# Refining a minibinder against HEPN, one mutation at a time

A phenylalanine sits in a loop of the target, a HEPN protein from Methanomicrobiales, offering an aromatic ring amid a mix of charged, polar and nonpolar residues. The design facing this site was a 63-residue minibinder with two helices at the interface.

Target sequence: MTRAESNLYRARLGRVTEKILFEDLCYDCQQTAEKSLKGLLIALDIESPRTHNIGNLFRLLHNAGVFIPQPVLAGSALTEYAVNTRYPGDYDPVSEEDYENALLMAVEVFSWVRSKLSTLDGRNLYPDS

Starting binder: PPDSPNETPGERRARRLAQVEEDSQKFYEAQVAVRNDPDDPEARQHADFSYQNFDEAIEKLAQ

Predicted structure:
């Protein structure tokens, strides 16, 4: 969770200078969600794949019996911001609105994972059954 | 559906985002069905199918 908090902190600063692109901030939003979900998979003793696809991480959680709220599943769209293979001119620049939506998605995923981890710690401190 | 010819990059992204949102909602509903009846193999199979569509939409958006 510390690495996810670091990415979220950077994303929340916004464009502190005009040289910071919204694309960079949205990448930090994607990294927040990815690292949060991988942290939850580790806490559940589920092997964490080397993927940037947020949807794949949600599938692994679903298969393990974790119910995922709709606002958290919407964070799968952050996956587009992890890709560096796009050519200039094939895509519009990331807008401020895109950044604001990405930040909301990253917060939703991060907060949900933190809540799940706290529930596990509170209920499973001593799994003595 | 087939790609629309001469879509702008913005129009293409908007269409792909809408598809991700639609398939995300379908997968969410499939989760509800599995939670309501965890032993129903049809609910599980539908969730697997819904995930495949969702993953394909995500891959296209990230293309």
């Amino acid at each position: 969770m510390t690495r996810a908090e670091s990415n979220l902190y950077r994303a929340r600063l916004g464009r502190v200078t005009e040289k910071i692109l919204f694309e960079d901030l949205c990448y930090d939003c994607q990294q927040t969600a990815e690292k949060s979900l991988k942290g939850l998979l580790i806490a559940l003793d589920i092997e964490s794949p080397r993927t940037h696809n947020i949807g794949n991480l949600f599938r692994l959680l679903h298969n393990a019996g974790v119910f995922i709220p709709q606002p958290v599943l919407a964070g799968s769209a952050l996956t587009e911001y992890a890709v560096n293979t796009r050519y200039p001119g094939d895509y519009d620049p990331v807008s401020e609105e895109d950044y604001e939506n990405a930040l909301l998605m990253a917060v939703e995923v991060f907060s949900w994972v933190r809540s799940k981890l706290s529930t596990l710690d509170g209920r499973n401190l001593y799994p003595d059954s | 559906p087939p790609d629309s010819p001469n879509e702008t990059p913005g129009e293409r992204r908007a269409r792909r985002l809408a598809q991700v949102e639609e398939d995300s909602q379908k997968f969410y509903e499939a989760q509800v069905a599995v939670r309501n009846d965890p032993d129903d193999p049809e609910a599980r199979q539908h969730a697997d199918f819904s995930y495949q569509n969702f993953d394909e939409a995500i891959e296209k958006l990230a293309q």

All structures and changes in binding were computational predictions, not laboratory measurements.

In the starting model, the binder's first helix gathered Y28, Q31, V32 and R35 around that phenylalanine, target F67, while binder R13 formed salt bridges with target E80 and D98. The second helix ran past target N53, N56 and R59 and along S76 to E80. Each round tested one mutation against the baseline, the best design so far, and only a mutation that ranked higher was carried forward.

## Round 1: D40S

D40S left the ranking about where it was. This binder loop position had no steady contact with the target as either aspartate or serine, so removing its charge probably mattered little to the interface.

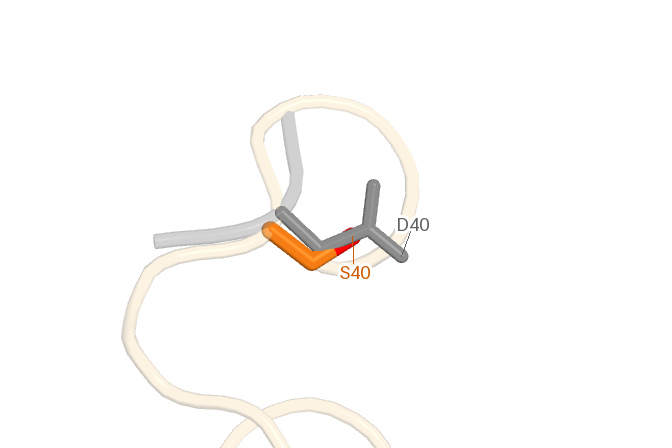
D40S, with the old side chain in gray and the new in orange; target residues, blue in close-ups, are too distant to appear. Each close-up shows one of several predicted models, with close polar atoms joined by dashes; the text follows the consensus of the predictions, so the two can differ.

## Round 2: V34N

V34N, in the first helix, ranked level with the baseline. Neither side chain held a lasting contact with the target. Elsewhere, binder D55 gained a salt bridge to target R59 and binder L61 lost a backbone hydrogen bond to target R86, among shifts that brought no net benefit.

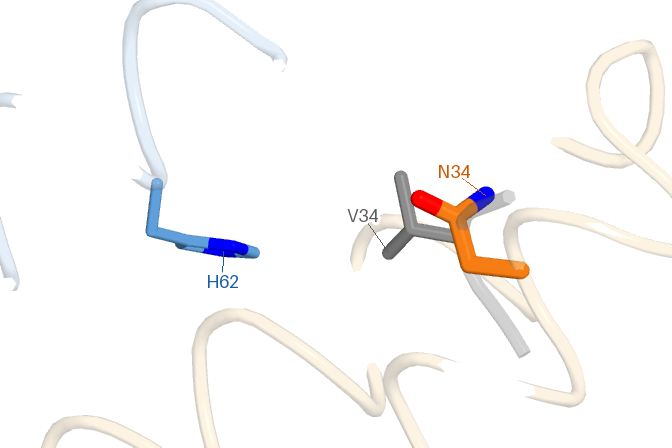
V34N beside target H62.

## Round 3: L61D

L61D ranked far lower. The leucine, near the end of the second helix, had rested against target A77 and E80, with its backbone hydrogen-bonded to R86. The variant could not be placed reliably. Aspartate plausibly removed useful nonpolar surface while bringing a negative charge close to target E80.

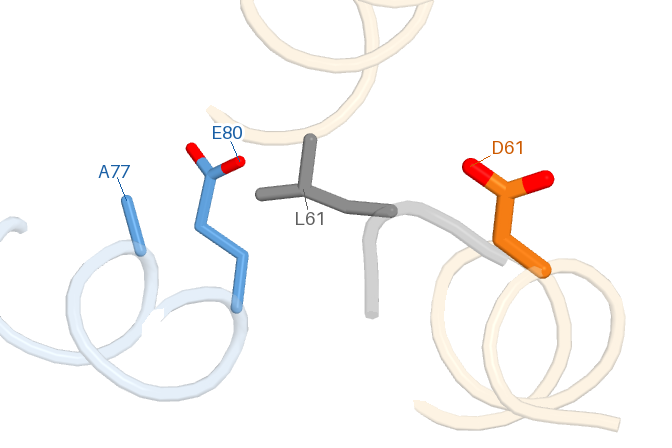
L61D overlaid on the earlier pose, with target A77 and E80.

## Round 4: Q31Y

With Q31Y, the design fell far below the baseline. This first-helix glutamine had lain against target F67 and I68 and hydrogen-bonded to the I68 backbone. No dependable arrangement emerged for the variant. A backbone partner demands precise geometry, which a bulky tyrosine probably could not reproduce.

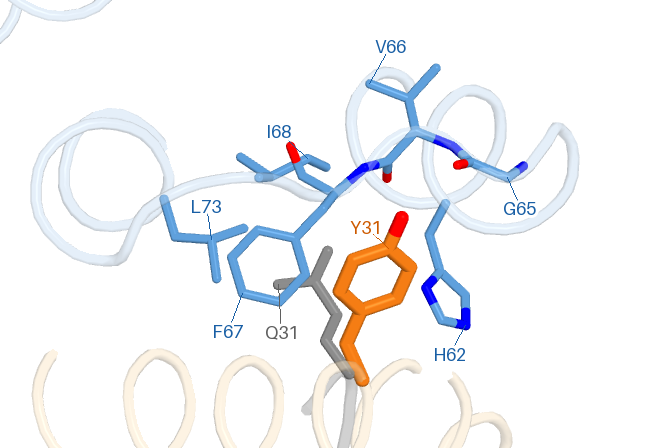
Q31Y overlaid on the earlier pose, near target H62, F67, I68 and L73.

## Round 5: E21F

E21F ranked higher and became the baseline. The glutamate, in the first helix, had made no steady contact, whereas phenylalanine reached target A74, A77 and M105. Small alanines leave room for a ring, and methionine offers a pliable nonpolar surface, so covering this patch likely explained the gain. Binder V20 and S24 also picked up contacts with target A77 and L73, respectively, although binder P9 lost touch with target Y91.

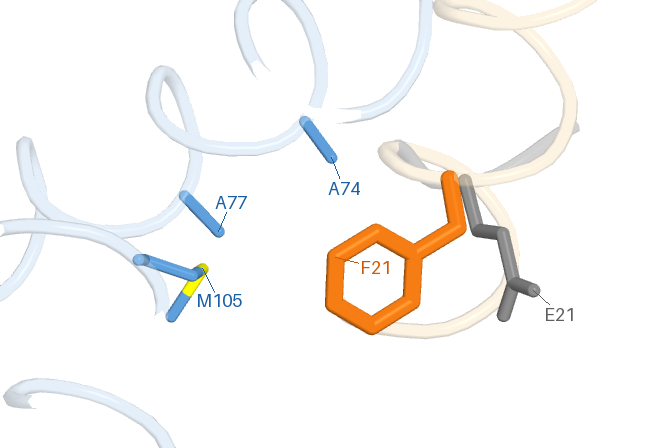
E21F with target A74, A77 and M105.

## Round 6: D55V

D55V ranked lower than the new baseline. The second-helix aspartate had hydrogen-bonded to target N53, and valine found no steady partner. Binder Y51 also moved its hydrogen bond from target N56 to the G55 backbone. In this setting, the mutation apparently gave up a polar contact without adding any packing.

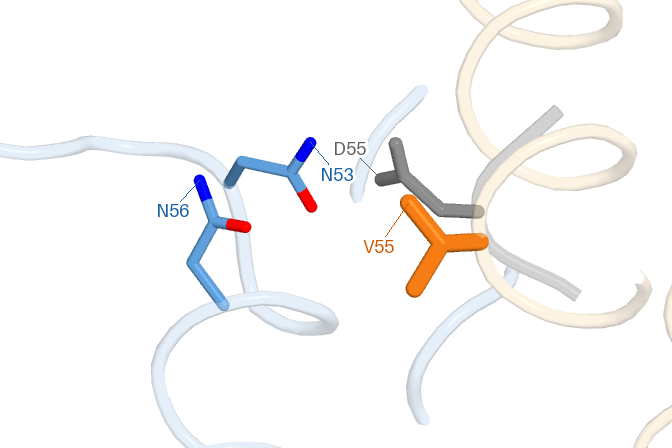
D55V with target N53 and N56.

## Round 7: Q31Y

Retested with F21 in place, Q31Y again ranked far lower. Glutamine had touched target H62, F67 and I68 and kept its bond to the I68 backbone, while the tyrosine variant had no trustworthy docking position. The added packing at binder position 21 evidently could not compensate.

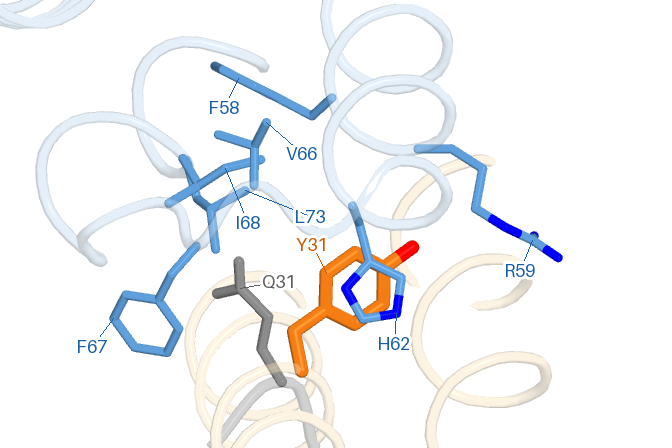
Q31Y superimposed on the earlier pose, with target residues including F58, H62, F67 and I68.

## Round 8: Q31I

Q31I also dropped the ranking sharply, and the binder's placement became uncertain. Isoleucine is smaller than tyrosine, so bulk alone seemed an incomplete explanation. Both lack the amide with which glutamine reached the backbone of target I68.

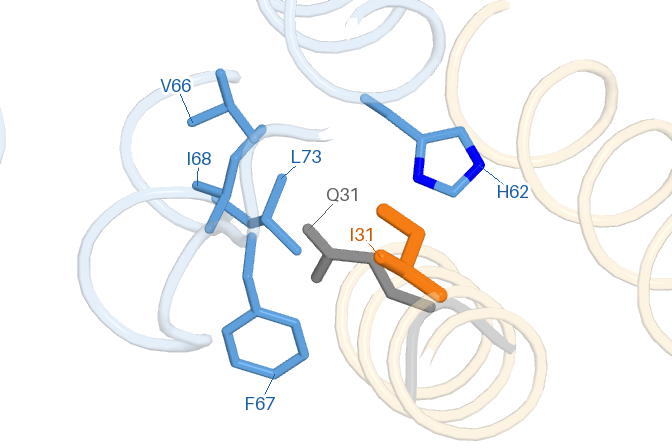
Q31I superimposed on the earlier pose, near target H62, F67 and I68.

## Round 9: Y51S

Y51S made little difference to the ranking. The second-helix tyrosine had hydrogen-bonded to target N56 and leaned on R59; serine both touched and hydrogen-bonded to R59. Binder D55 gained a salt bridge to that arginine, and binder E59 a hydrogen bond to target N53. These polar contacts may have offset the loss of the ring.

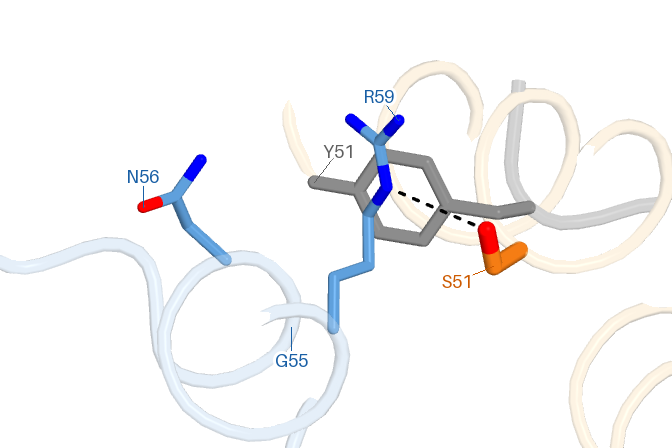
Y51S with target G55, N56 and R59.

## Round 10: R35M

The R35M variant ranked far lower. Arginine and methionine both lay against target F67 from the first helix, so the contacts did not explain the drop.

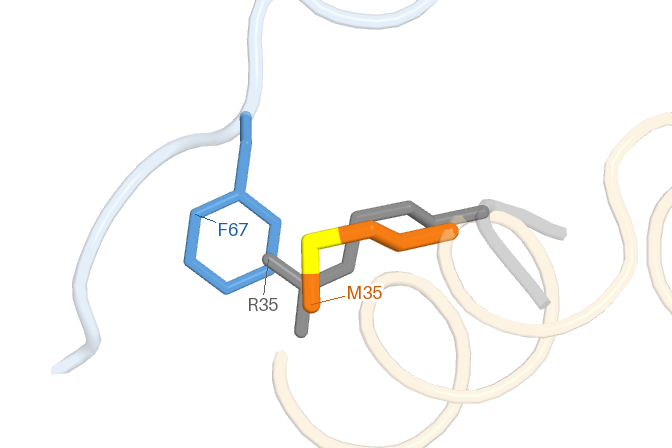
R35M beside target F67.

## Round 11: Y51I

Y51I lifted the ranking and joined E21F in the baseline. Isoleucine gave up tyrosine's hydrogen bond to target N56 but nestled against F58 and H62 as well as R59. Binder D48 gained a hydrogen bond to target H62, and binder D55 a salt bridge to R59, while the contacts acquired earlier by binder V20 and S24 lapsed. Serine had allowed the same salt bridge without a gain, which pointed to broader nonpolar packing as a likelier cause.

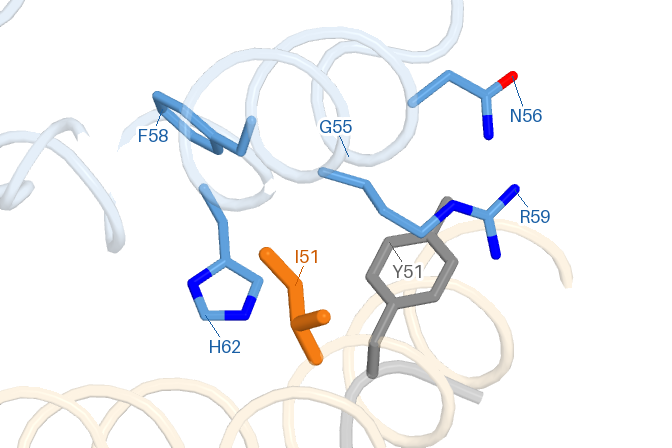
Y51I among target G55, N56, F58, R59 and H62.

## Round 12: Q52E

Q52E ranked about the same as the baseline. Both side chains only grazed target R59 from the second helix. Placing a negative charge near an arginine was not enough to create a salt bridge.

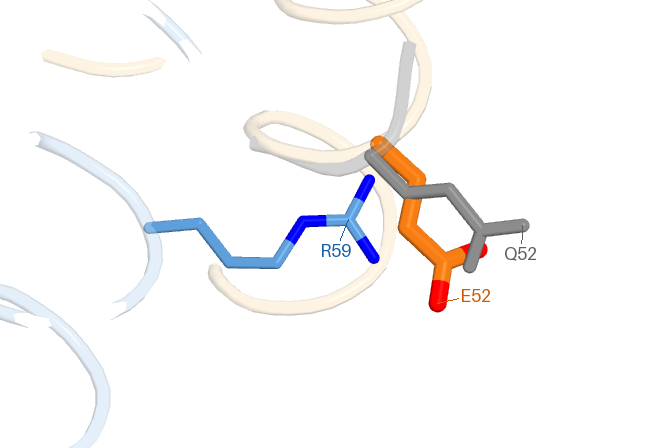
Q52E beside target R59.

## Round 13: D55V

Tried on the baseline containing I51, D55V ranked higher and was kept. Aspartate had hydrogen-bonded to target N53 and N56 and formed a salt bridge with R59. Valine instead fitted against target G55 and R59, while binder Q52 gained a hydrogen bond to R59 and binder I58 reached target N53.

The only sequence difference from round 6, where this mutation ranked lower, was Y51I, one helical turn away. Replacing the tyrosine may have let valine settle over the target's glycine, which has no side chain to obstruct it. A mutation's value can depend on its neighbors.

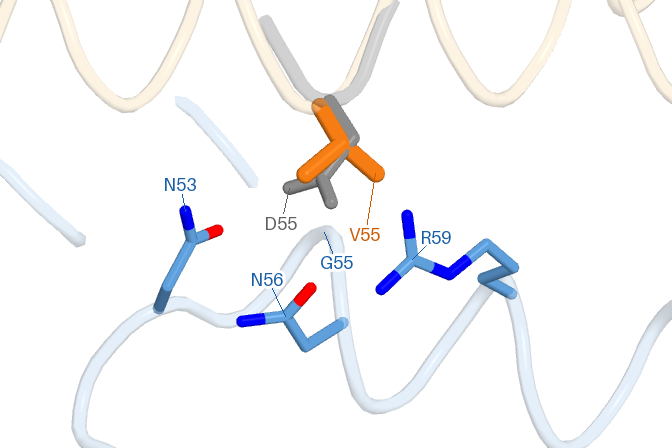
D55V with target N53, G55, N56 and R59.

## Round 14: A62I

The ranking held steady with A62I. At the end of the second helix, alanine had touched target T79 and made a backbone hydrogen bond to R86. Isoleucine spread across T79, E80 and V83, but that bond disappeared, as did the contact between binder L61 and target A77. Gains and losses may have cancelled.

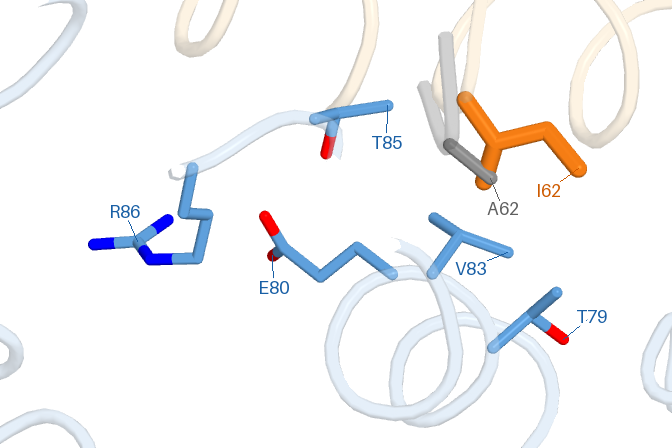
A62I with target T79, E80, V83, T85 and R86.

## Round 15: E59D

E59D produced no clear change in rank. The second-helix glutamate had only brushed target N53, and the shorter aspartate hydrogen-bonded to it, while binder P9 lost contact with target D90. Surface hydrogen bonds compete with water, which may be why this one added little.

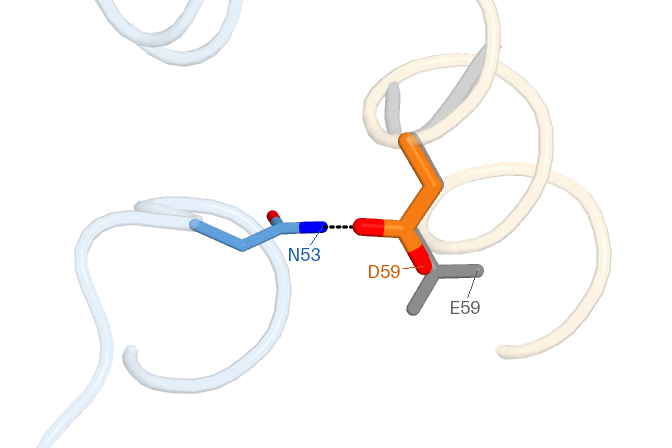
E59D beside target N53.

## Round 16: I51M

I51M ranked on a par with the baseline, so isoleucine stayed. Methionine covered the same target residues, F58, R59 and H62, suggesting that either nonpolar shape suited the patch. Binder L17, V20 and S24 gained contacts and binder A62 lost its hold on target T79, with no overall effect.

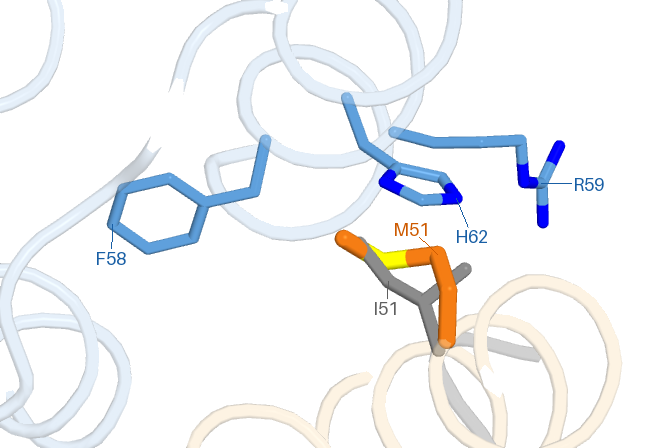
I51M with target F58, R59 and H62.

## Round 17: Q31V

Q31V ranked lower. The binder adopted a different pose, in which valine met target G39 and I42 in place of glutamine's partners, F67 and I68. Together with the tyrosine and isoleucine results, this suggested that glutamine's bond to the target backbone helped set the binder's position.

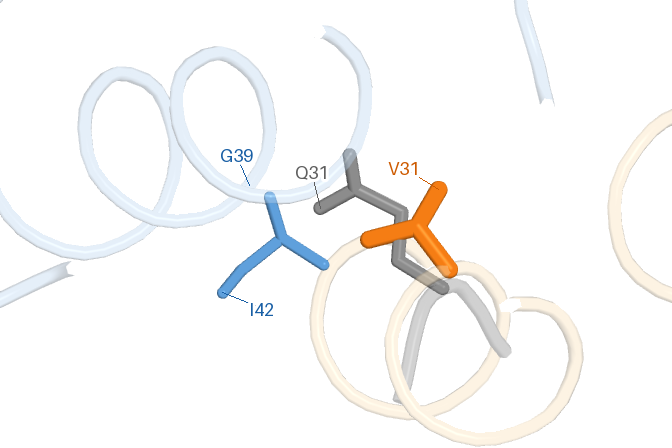
Q31V with target G39 and I42, the old binder overlaid on the new pose.

## Round 18: Q63Y

Q63Y, at the binder's last residue, lowered the ranking. Glutamine had made only glancing contact with target R86. Tyrosine lay against target V83, and binder A62 gained contact with target E80, so the contacts offered no clear reason for the decline.

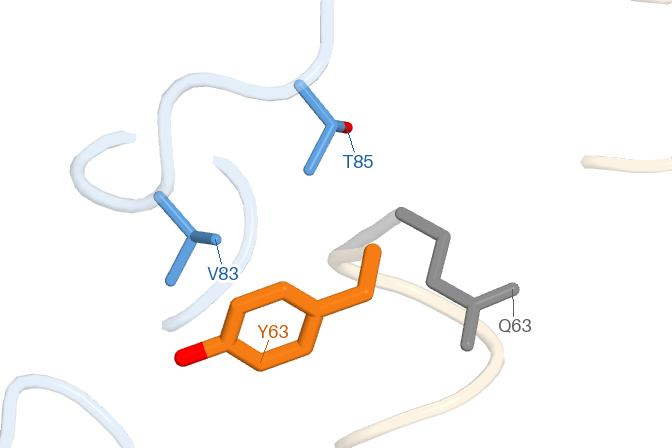
Q63Y with target V83 and T85.

## Round 19: R44E

R44E left the ranking essentially unchanged. The second-helix arginine had skimmed target H62 and N63, and glutamate skimmed only H62. The position was probably too peripheral for even a charge reversal to matter.

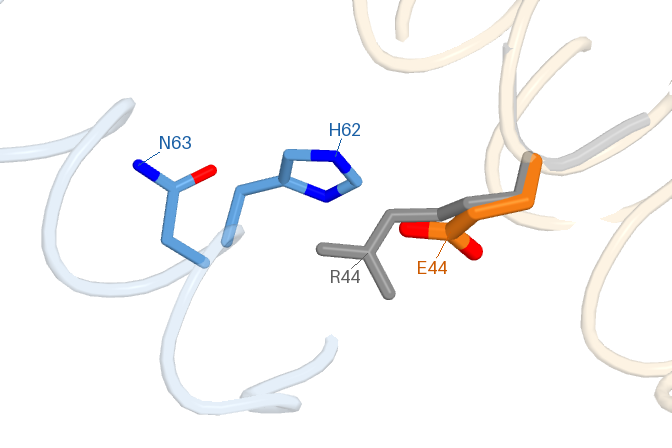
R44E with target H62 and N63.

## The best design and what the target wants

The best design was E21F+Y51I+D55V. It ranked far higher than the starting binder, and its interface was predicted with confidence.

Final binder: PPDSPNETPGERRARRLAQVFEDSQKFYEAQVAVRNDPDDPEARQHADFSIQNFVEAIEKLAQ

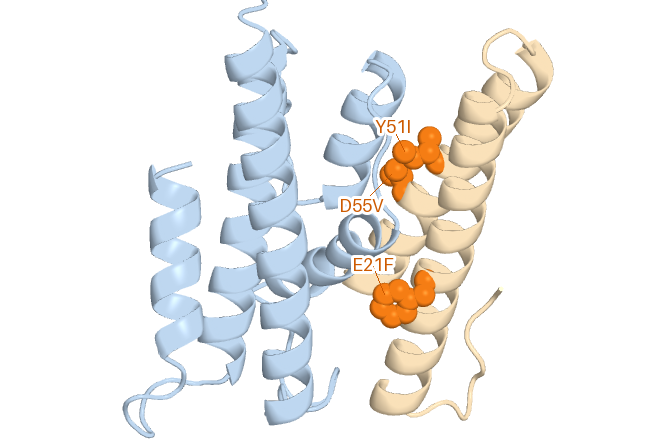
The final complex, with the target in pale blue, the binder in pale orange and the side chains of E21F+Y51I+D55V as orange spheres.

On the binder's first helix, the predictions favored glutamine at 31, bonded to the backbone of target I68, and arginine at 35, against target F67. They also favored phenylalanine at 21 to cover target A74, A77 and M105. Binder R13, F27, Y28 and V32 kept their contacts from the starting design to the final one, though alternatives were not tested.

On the second helix, the predictions favored nonpolar side chains: isoleucine or methionine at 51 against target F58, R59 and H62, and leucine at 61 against target A77 and E80. Valine at 55, over target G55, helped alongside binder I51 but hurt alongside Y51.

For predicted binding, the changes to avoid were tyrosine, isoleucine or valine at binder position 31, methionine at 35, aspartate at 61 and tyrosine at 63. Polar swaps at the margins changed little. The modelled gains came from adding nonpolar contact at specific patches while keeping the glutamine's hydrogen bond to the target backbone.